The binder, a nanobody, covers a patch of the protein-lysine methyltransferase METTL21C made up of a lysine- and serine-bearing loop, the end of a helix with the turn that follows it, and the C-terminal tail.

Target sequence: MDVCLSSAQQPGRRGEGLSSPGGWLEAEKKGAPQKDSTGGVLEESNKIEPSLHSLQKFVPTDYASYTQEHYRFAGKEIVIQESIESYGAVVWPGAMALCQYLEEHAEELNFQDAKILEIGAGPGLVSIVASILGAQVTATDLPDVLGNLQYNLLKNTLQCTAHLPEVKELVWGEDLDKNFPKSAFYYDYVLASDVVYHHYFLDKLLTTMVYLSQPGTVLLWANKFRFSTDYEFLDKFKQVFDTTLLAEYPESSVKLFKGILKWD

Starting nanobody: QVQLQESGGGLVQPGGSLRLSCAASGFTFSSNVMYWVRQAPEKGLEWVSTIDPSGDETYYKDSVKGRFTVSRDNAKNTLYLQMNSLKPEDAAQYYCAAQLLISGQYRAYRGQGTQVTVSS

Predicted complex (target, then binder):
Amino acid sequence: MDVCLSSAQQPGRRGEGLSSPGGWLEAEKKGAPQKDSTGGVLEESNKIEPSLHSLQKFVPTDYASYTQEHYRFAGKEIVIQESIESYGAVVWPGAMALCQYLEEHAEELNFQDAKILEIGAGPGLVSIVASILGAQVTATDLPDVLGNLQYNLLKNTLQCTAHLPEVKELVWGEDLDKNFPKSAFYYDYVLASDVVYHHYFLDKLLTTMVYLSQPGTVLLWANKFRFSTDYEFLDKFKQVFDTTLLAEYPESSVKLFKGILKWD
Amino acid sequence: QVQLQESGGGLVQPGGSLRLSCAASGFTFSSNVMYWVRQAPEKGLEWVSTIDPSGDETYYKDSVKGRFTVSRDNAKNTLYLQMNSLKPEDAAQYYCAAQLLISGQYRAYRGQGTQVTVSS
């Protein structure tokens, strides 16, 4: 397992102390350690801001306030540009739990050169960690999320991963066969964190999860479980995926599941 | 009624060859990506090969590249897997599979499989 180490010496923070649930109407952020609104200190992965800007295919949404949030996973300092103005611009507890699982189980997962797609990548923390672990990552989200997603991916992976992550639009349940033709894509893993948050999207989410799961694909899904609709979605998920509970994170009420698509 | 029926399995010695067939009915075969997958005893389902609807693009698991060839005959609704230079680790139940759009939902299908046994 190759670990790409930043030359910056400032350690990041793991998600300990993050207990705030991701109720979809509540834009709660990780509570501790305290995030500093003065911006990130680690410029090494971001050494060429003009260069990063010239490589970006998508323009970040112009929110009034961005903060630089610090994380440490897989032996690397990771700096994420976040904004509480959008659900898709915040790192939520499911993403933290999934990153913890990935680094703790890196040998078993064997991400080196694995092809991985993330559904609902948000600000990109999970995709960054997967890329640091050696994966060929395609990070996906809605159009208005992609600019900040790509900025964060480039900032944290450009000089230290074997595969530069790709960023691609994915609107759940829409034009899947046109935008992700099955003959052109095979994924060893599909990753999803904090994607169950609004009841309108759940049928389209499940359709998307099924579509992207090919024979042998392993789906890893981490989510906070608070409401009956969360468990109702899990029941539907279990009807189409052979489902294993891999881990629980009681402080944040997060559960992590492995899903293997059932073939009738 | 979707049906996928594999045939052509059997017992071969290491280095031998087999050709598997899969007869498909109940859906528009020529419009769909098809897969070969396999399952060894007490193991999960393993992807082997993918072929696009036209048959022009094919993809293989690294461990079978150069030894296995997937093909299709859309006029006969039949999928094929030519397996050469077989190894003991290739022994498995082999399935053809498809993910089909039925009533707005994707559903995953496979056949009952055909057994490939490789013994020295």
């Amino acid at each position: 397992m190759d670990v790409c180490l930043s030359s910056a010496q400032q350690p990041g923070r793991r998600g300990e102390g993050l207990s705030s649930p991701g109720g979809w109407l509540e834009a709660e952020k990780k509570g501790a350690p305290q995030k500093d609104s003065t911006g990130g200190v680690l410029e090494e992965s971001n050494k060429i801001e003009p260069s990063l800007h010239s490589l970006q295919k998508f323009v970040p949404t112009d929110y009034a306030s961005y903060t630089q949030e610090h994380y440490r996973f897989a032996g690397k300092e990771i700096v994420i540009q976040e904004s509480i103005e959008s659900y898709g611009a915040v790192v939520w507890p499911g993403a933290m739990a999934l990153c913890q699982y990935l680094e703790e189980h890196a040998e078993e997962l064997n991400f080196q050169d694995a092809k991985i797609l993330e559904i609902g990548a948000g600000p990109g923390l999970v995709s960054i960690v997967a890329s640091i672990l050696g994966a060929q990552v395609t990070a996906t989200d809605l159009p208005d999320v992609l600019g900040n997603l790509q900025y964060n991916l480039l900032k944290n992976t450009l000089q230290c991963t074997a595969h530069l992550p790709e960023v691609k639009e994915l609107v759940w349940g829409e034009d899947l066969d046109k935008n992700f033709p099955k003959s052109a894509f095979y994924y060893d893993y599909v990753l999803a964190s904090d994607v169950v948050y609004h009841h309108y999207f759940l049928d389209k989410l499940l359709t998307t999860m099924v579509y992207l799961s090919q024979p042998g694909t392993v789906l890893l899904w981490a989510n906070k479980f608070r409401f009956s609709t969360d468990y109702e979605f899990l029941d539907k998920f279990k009807q189409v995926f052979d489902t294993t509970l891999l881990a629980e994170y009681p402080e944040s009420s997060v559960k992590l599941f492995k899903g293997i698509l059932k073939w009738d | 009624q979707v049906q996928l029926q594999e045939s052509g399995g059997g017992l071969v010695q290491p280095g031998g060859s087999l050709r598997l067939s899969c007869a498909a009915s109940g859906f528009t075969f020529s419009s769909n990506v098809m897969y070969w997958v396999r399952q060894a005893p007490e193991k999960g389902l393993e992807w082997v090969s993918t072929i696009d609807p036209s048959g022009d693009e094919t993809y293989y698991k690294d461990s079978v590249k150069g030894r296995f060839t997937v093909s299709r005959d859309n006029a006969k609704n039949t999928l094929y897997l030519q397996m050469n230079s077989l190894k003991p680790e290739d022994a498995a139940q082999y399935y053809c599979a498809a993910q089909l759009l039925i009533s707005g939902q994707y559903r995953a299908y496979r056949g009952q499989g055909t057994q490939v046994t490789v013994s020295s």

All structures and binding changes here come from computer prediction, with nothing measured in a laboratory. Residues are numbered sequentially along each chain, not by an antibody scheme.

## Design 1

What follows from swapping the binder's Tyr35 to Ile in CDR1 and Gln99 to Arg in CDR3?

The pair is predicted to destabilize the complex severely. Tyr35 originally hydrogen-bonds to target Gln214, and Gln99 to target Lys182 and the backbone of Val210 and Ser213. Ile has no hydroxyl and Arg might repel Lys182, but no reliable bound structure emerges to check either idea. The starting nanobody remains the working design.

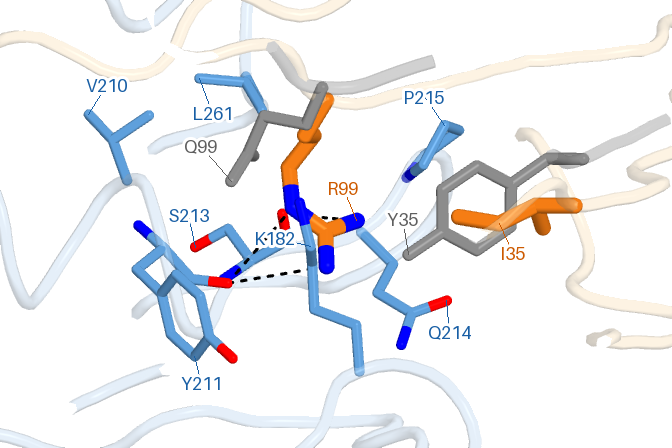
Tyr35 to Ile and Gln99 to Arg near target Lys182 and Gln214, with old side chains gray, new ones orange and target residues blue. In every panel, a dashed line is a polar contact in that particular model; the description keeps to bonds found in a majority of the models.

## Design 2

How does the binder fare with Ala98 to Phe and Ala108 to Asp, both in CDR3?

Predicted binding is greatly impaired, and both swaps are dropped. Ala98 only grazes target Trp263, while Ala108 rests against Leu261 and Trp263. The variant cannot be placed with confidence, so crowding by Phe or a charge against this nonpolar surface are only possible causes.

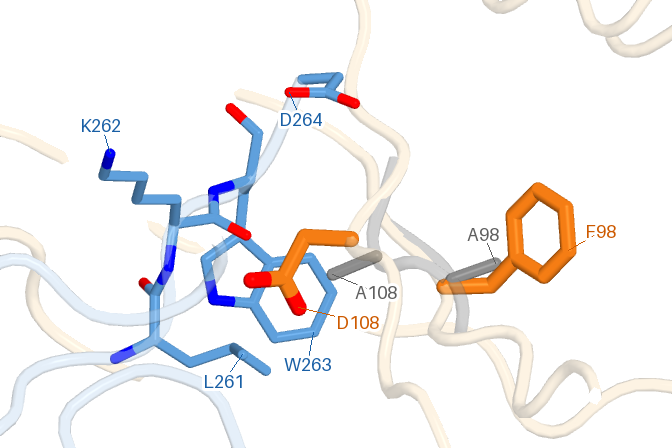
Ala98 to Phe and Ala108 to Asp, overlaid on the earlier pose beside target Leu261 and Trp263.

## Design 3

What does Tyr35 to Ser do on its own?

It is predicted to impair binding, so Tyr stays. Tyr35 hydrogen-bonds to target Gln214 and lies against Pro215 and Trp263, whereas Ser scarcely reaches Gln214. A hydroxyl on so short a side chain seems a poor substitute.

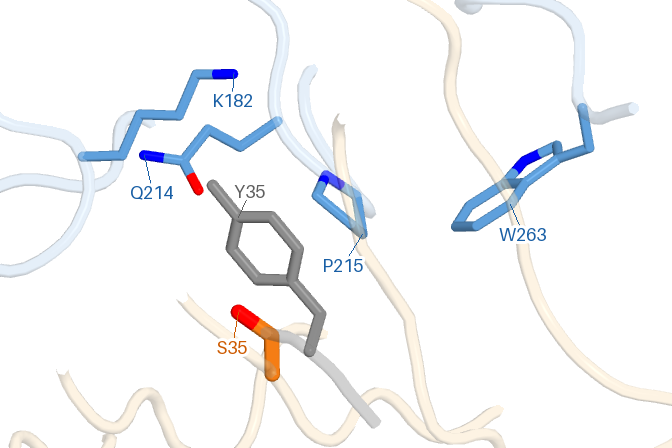
Tyr35 to Ser near target Gln214, Pro215 and Trp263.

## Design 4

How does the complex respond to Ala108 to Met?

The swap is predicted to destabilize it and is discarded. Met keeps alanine's contacts and adds target Gln214 and Pro215, but binder Tyr35 loses target Trp263, and binder Gln99 no longer leans on target Val210. The long side chain may unsettle its neighbors.

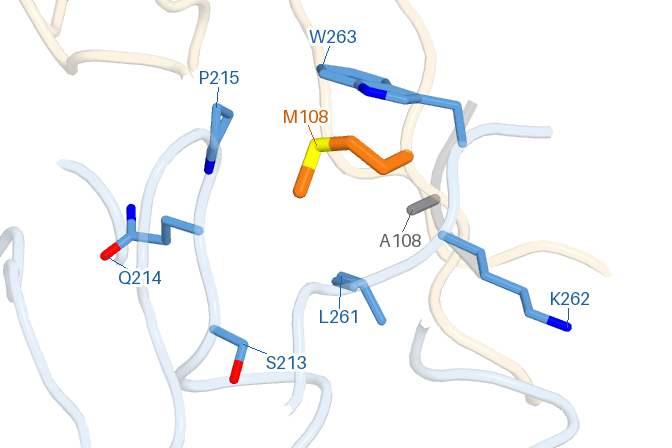
Ala108 to Met among target Gln214, Pro215, Leu261 and Trp263.

## Design 5

What comes of Tyr59 to Ile in CDR2 with Gln105 to Ser in CDR3?

Together they are predicted to improve binding, and this becomes the working design. Ile59 gives up a hydrogen bond to the backbone of target Ser183, still touches that residue, and reaches Phe185, a suitable nonpolar partner. Position 105 makes no lasting contact before or after, though its contribution cannot be separated out.

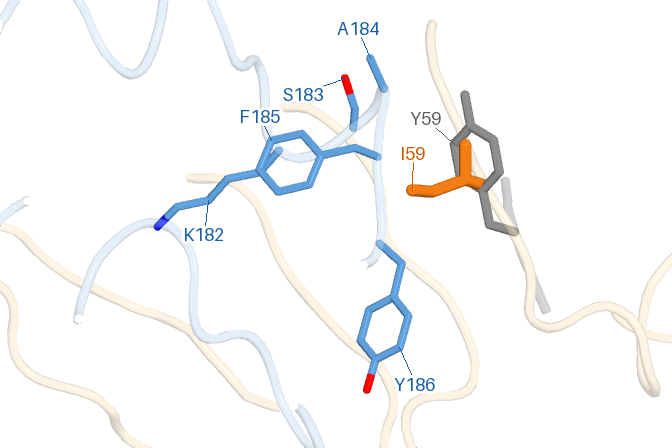
Tyr59 to Ile beside target Ser183 and Phe185.

## Design 6

What is the effect of Thr50 to Trp in CDR2?

The complex is predicted to be much less stable, so Thr stays. Trp presses against target Lys182 and Ser183, which Thr only brushes. Despite some gains elsewhere, binder Ile59 loses target Phe185, and binder Arg110 loses its backbone hydrogen bond with target Asp264. The bulky ring may shift how the nanobody sits.

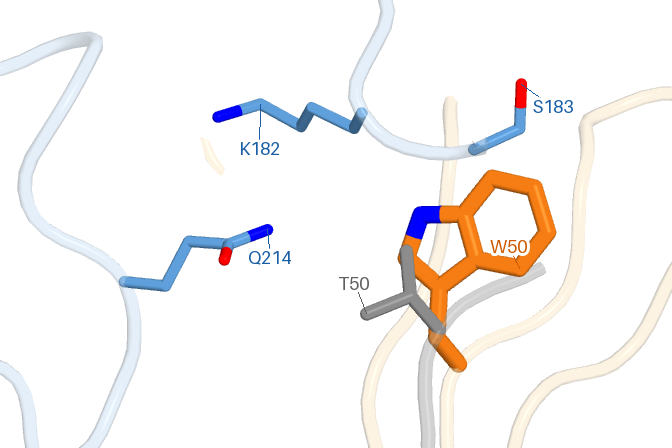
Thr50 to Trp near target Lys182, Ser183 and Gln214.

## Design 7

How do Asp52 to Asn and Ile59 to Leu, both in CDR2, play out?

They are predicted to stabilize the complex, and both enter the working design. Leu59 adds target Ala184 to the Ser183 and Phe185 contacts, suggesting that its shape follows this loop better. Position 52 sheds a charge while still only grazing Ser183. Either swap could be responsible.

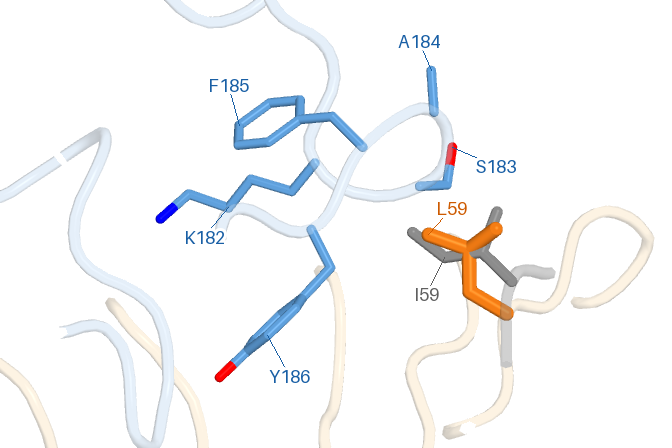
Ile59 to Leu along target Ser183, Ala184 and Phe185.

## Design 8

What happens with Leu59 to Tyr and Ala108 to Leu together?

Predicted binding is about unchanged, and the working design stands. Tyr59 recovers its hydrogen bond to the backbone of target Ser183 but leaves Ala184 and Phe185, while Leu108 adds target Pro215. A loss at one site may offset a gain at the other.

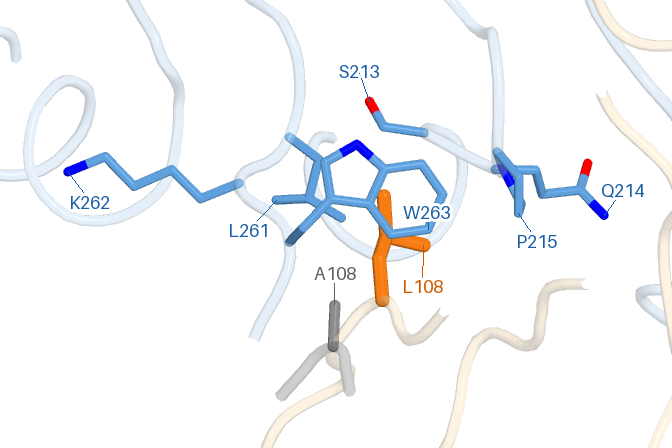
Ala108 to Leu near target Pro215, Leu261 and Trp263.

## Design 9

And if Leu59 to Tyr comes with Glu57 to Ser, also in CDR2?

This pairing is predicted to impair binding sharply and is set aside. Glu57 hydrogen-bonds to target Ser183, whereas the shorter Ser finds no steady partner. Tyr59 bonds to that residue's backbone but lacks leucine's packing. Loosening two holds on one loop plausibly explains the drop.

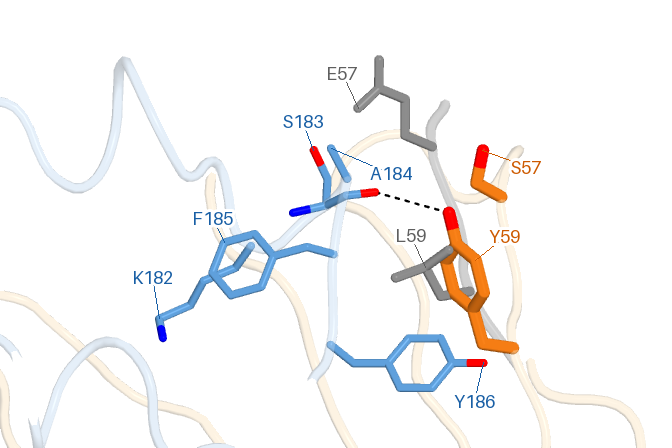
Glu57 to Ser and Leu59 to Tyr by target Ser183, Ala184 and Phe185.

## Design 10

Where do Asn52 to Met and Glu57 to Asp lead?

A large destabilization is predicted, and neither is kept. Asp retains the charge but may be too short for glutamate's hydrogen bond to target Ser183, and Met adds bulk where Asn hardly meets that residue. Without a dependable pose, the cause stays uncertain.

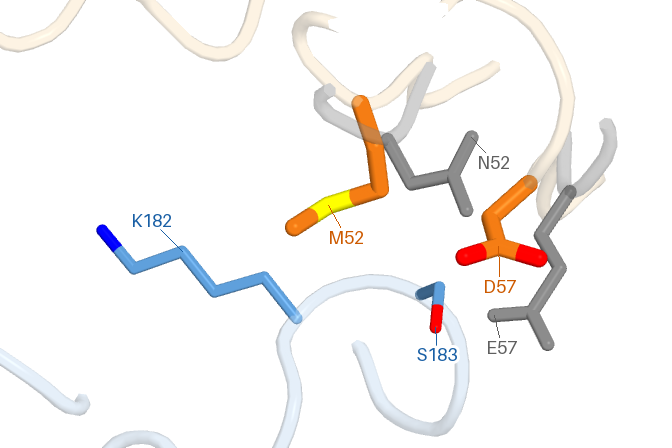
Asn52 to Met and Glu57 to Asp near target Lys182 and Ser183.

## Design 11

What results from Glu57 to Thr with Gln99 to Tyr?

The complex is predicted to be about as stable as before, so the working design is retained. Thr57 loses the hydrogen bond to target Ser183. Tyr99 loses one to target Lys182, but keeps those to the Val210 and Ser213 backbone and lays its ring against Lys182, Gln214, Pro215 and Leu261. That packing may compensate.

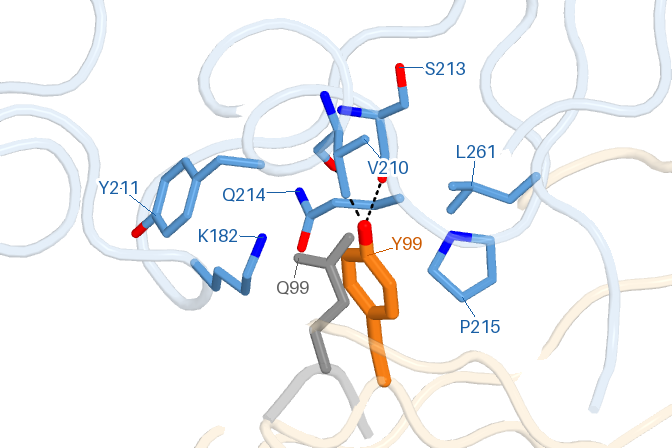
Gln99 to Tyr among target Lys182, Val210, Ser213 and Pro215.

## Design 12

How do the CDR3 swaps Tyr106 to Phe and Ala108 to Arg fare?

They leave predicted binding roughly level and are not adopted. Phe106 trades target Thr207 for Val210 and stays on Tyr211. Arg108 reaches target Pro215 and hydrogen-bonds to the Leu261 backbone, so its long stem and polar tip both find partners. Binder Gln99, however, loses bonds to target Lys182 and Val210, perhaps cancelling any gain.

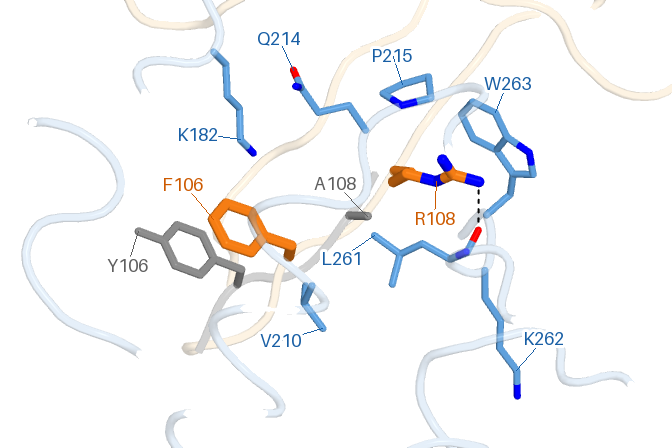
Tyr106 to Phe and Ala108 to Arg near target Val210, Pro215 and Leu261.

## Design 13

What does Ala108 to Leu do alone?

It is predicted to improve binding and joins the working design. Leu keeps target Leu261 and Trp263 and adds Pro215, while its backbone now pairs with Lys262 as well as Asp264. Met and Arg also reach Pro215, so that contact alone is no explanation; leucine's compact, branched shape may fit better. Design 8 differs only in having Tyr59, which suggests that Tyr masks the benefit there.

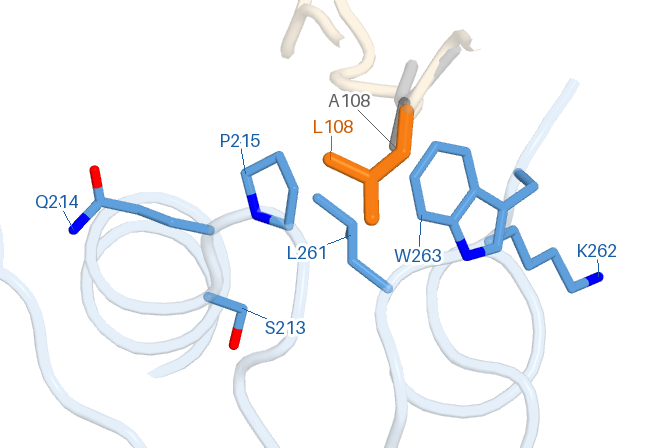
Ala108 to Leu by target Pro215, Leu261, Lys262 and Trp263, with the previous binder overlaid on the new pose.

## Design 14

What follows from Leu59 to His with Arg107 to Lys in CDR3?

The two are predicted to destabilize the complex and are left out. The more polar His59 hydrogen-bonds to the backbone of target Ser183 but gives up packing from Ser183 through Tyr186. Lys107 contacts target Asp264 instead of Lys262, and binder Leu108 loses its backbone bond to Lys262. Either site could account for the decline.

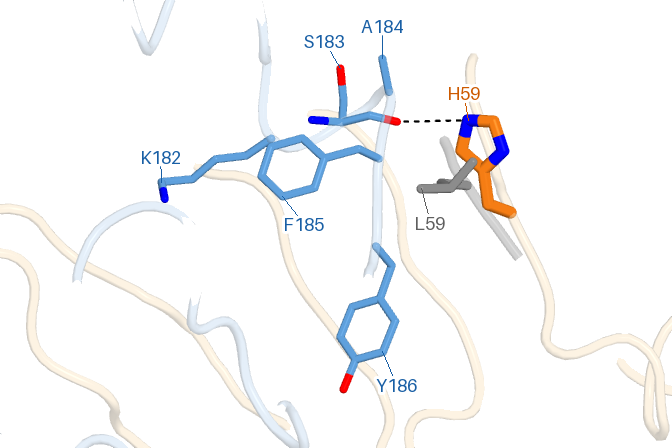
Leu59 to His beside target Ser183, Ala184, Phe185 and Tyr186.

## What the target wants

The best overall is Design 13, carrying Asp52 to Asn, Tyr59 to Leu, Gln105 to Ser and Ala108 to Leu. Its interface is confidently modelled, and it is predicted to bind far better than the starting nanobody.

Final sequence: QVQLQESGGGLVQPGGSLRLSCAASGFTFSSNVMYWVRQAPEKGLEWVSTINPSGDETLYKDSVKGRFTVSRDNAKNTLYLQMNSLKPEDAAQYYCAAQLLISGSYRLYRGQGTQVTVSS

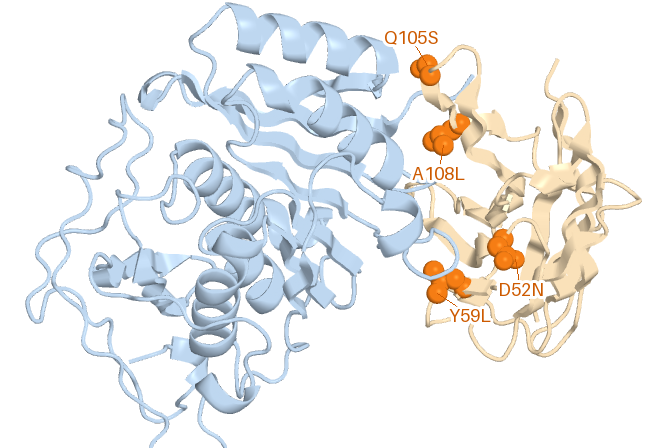
The whole final complex, with the target pale blue, the binder pale orange and side chains that differ from the start as orange spheres.

The predictions favor leucine at two binder positions: 59, along the target loop from Ser183 to Tyr186, and 108, against target Pro215, Leu261 and Trp263, where the binder's backbone pairs with the tail. The evidence is most direct at 108. Binder framework residues Val37, Leu45 and Trp47 add nonpolar cover on target Pro215, Trp263 and Tyr186, respectively.

They also favor polar binder side chains long enough to reach their target partners: Tyr35 to Gln214, Glu57 to Ser183, and Gln99 to Lys182 and the backbone at the helix end, although Thr57 with Tyr99 is tolerated.

The single swaps to avoid, by these predictions, are Ser at 35, Trp at 50 and Met at 108. Also disfavored, but only as pairs, are Ile35 with Arg99, Phe98 with Asp108, Ser57 with Tyr59, Met52 with Asp57, and His59 with Lys107. A side chain's fit appears to matter more here than how much of the target it touches.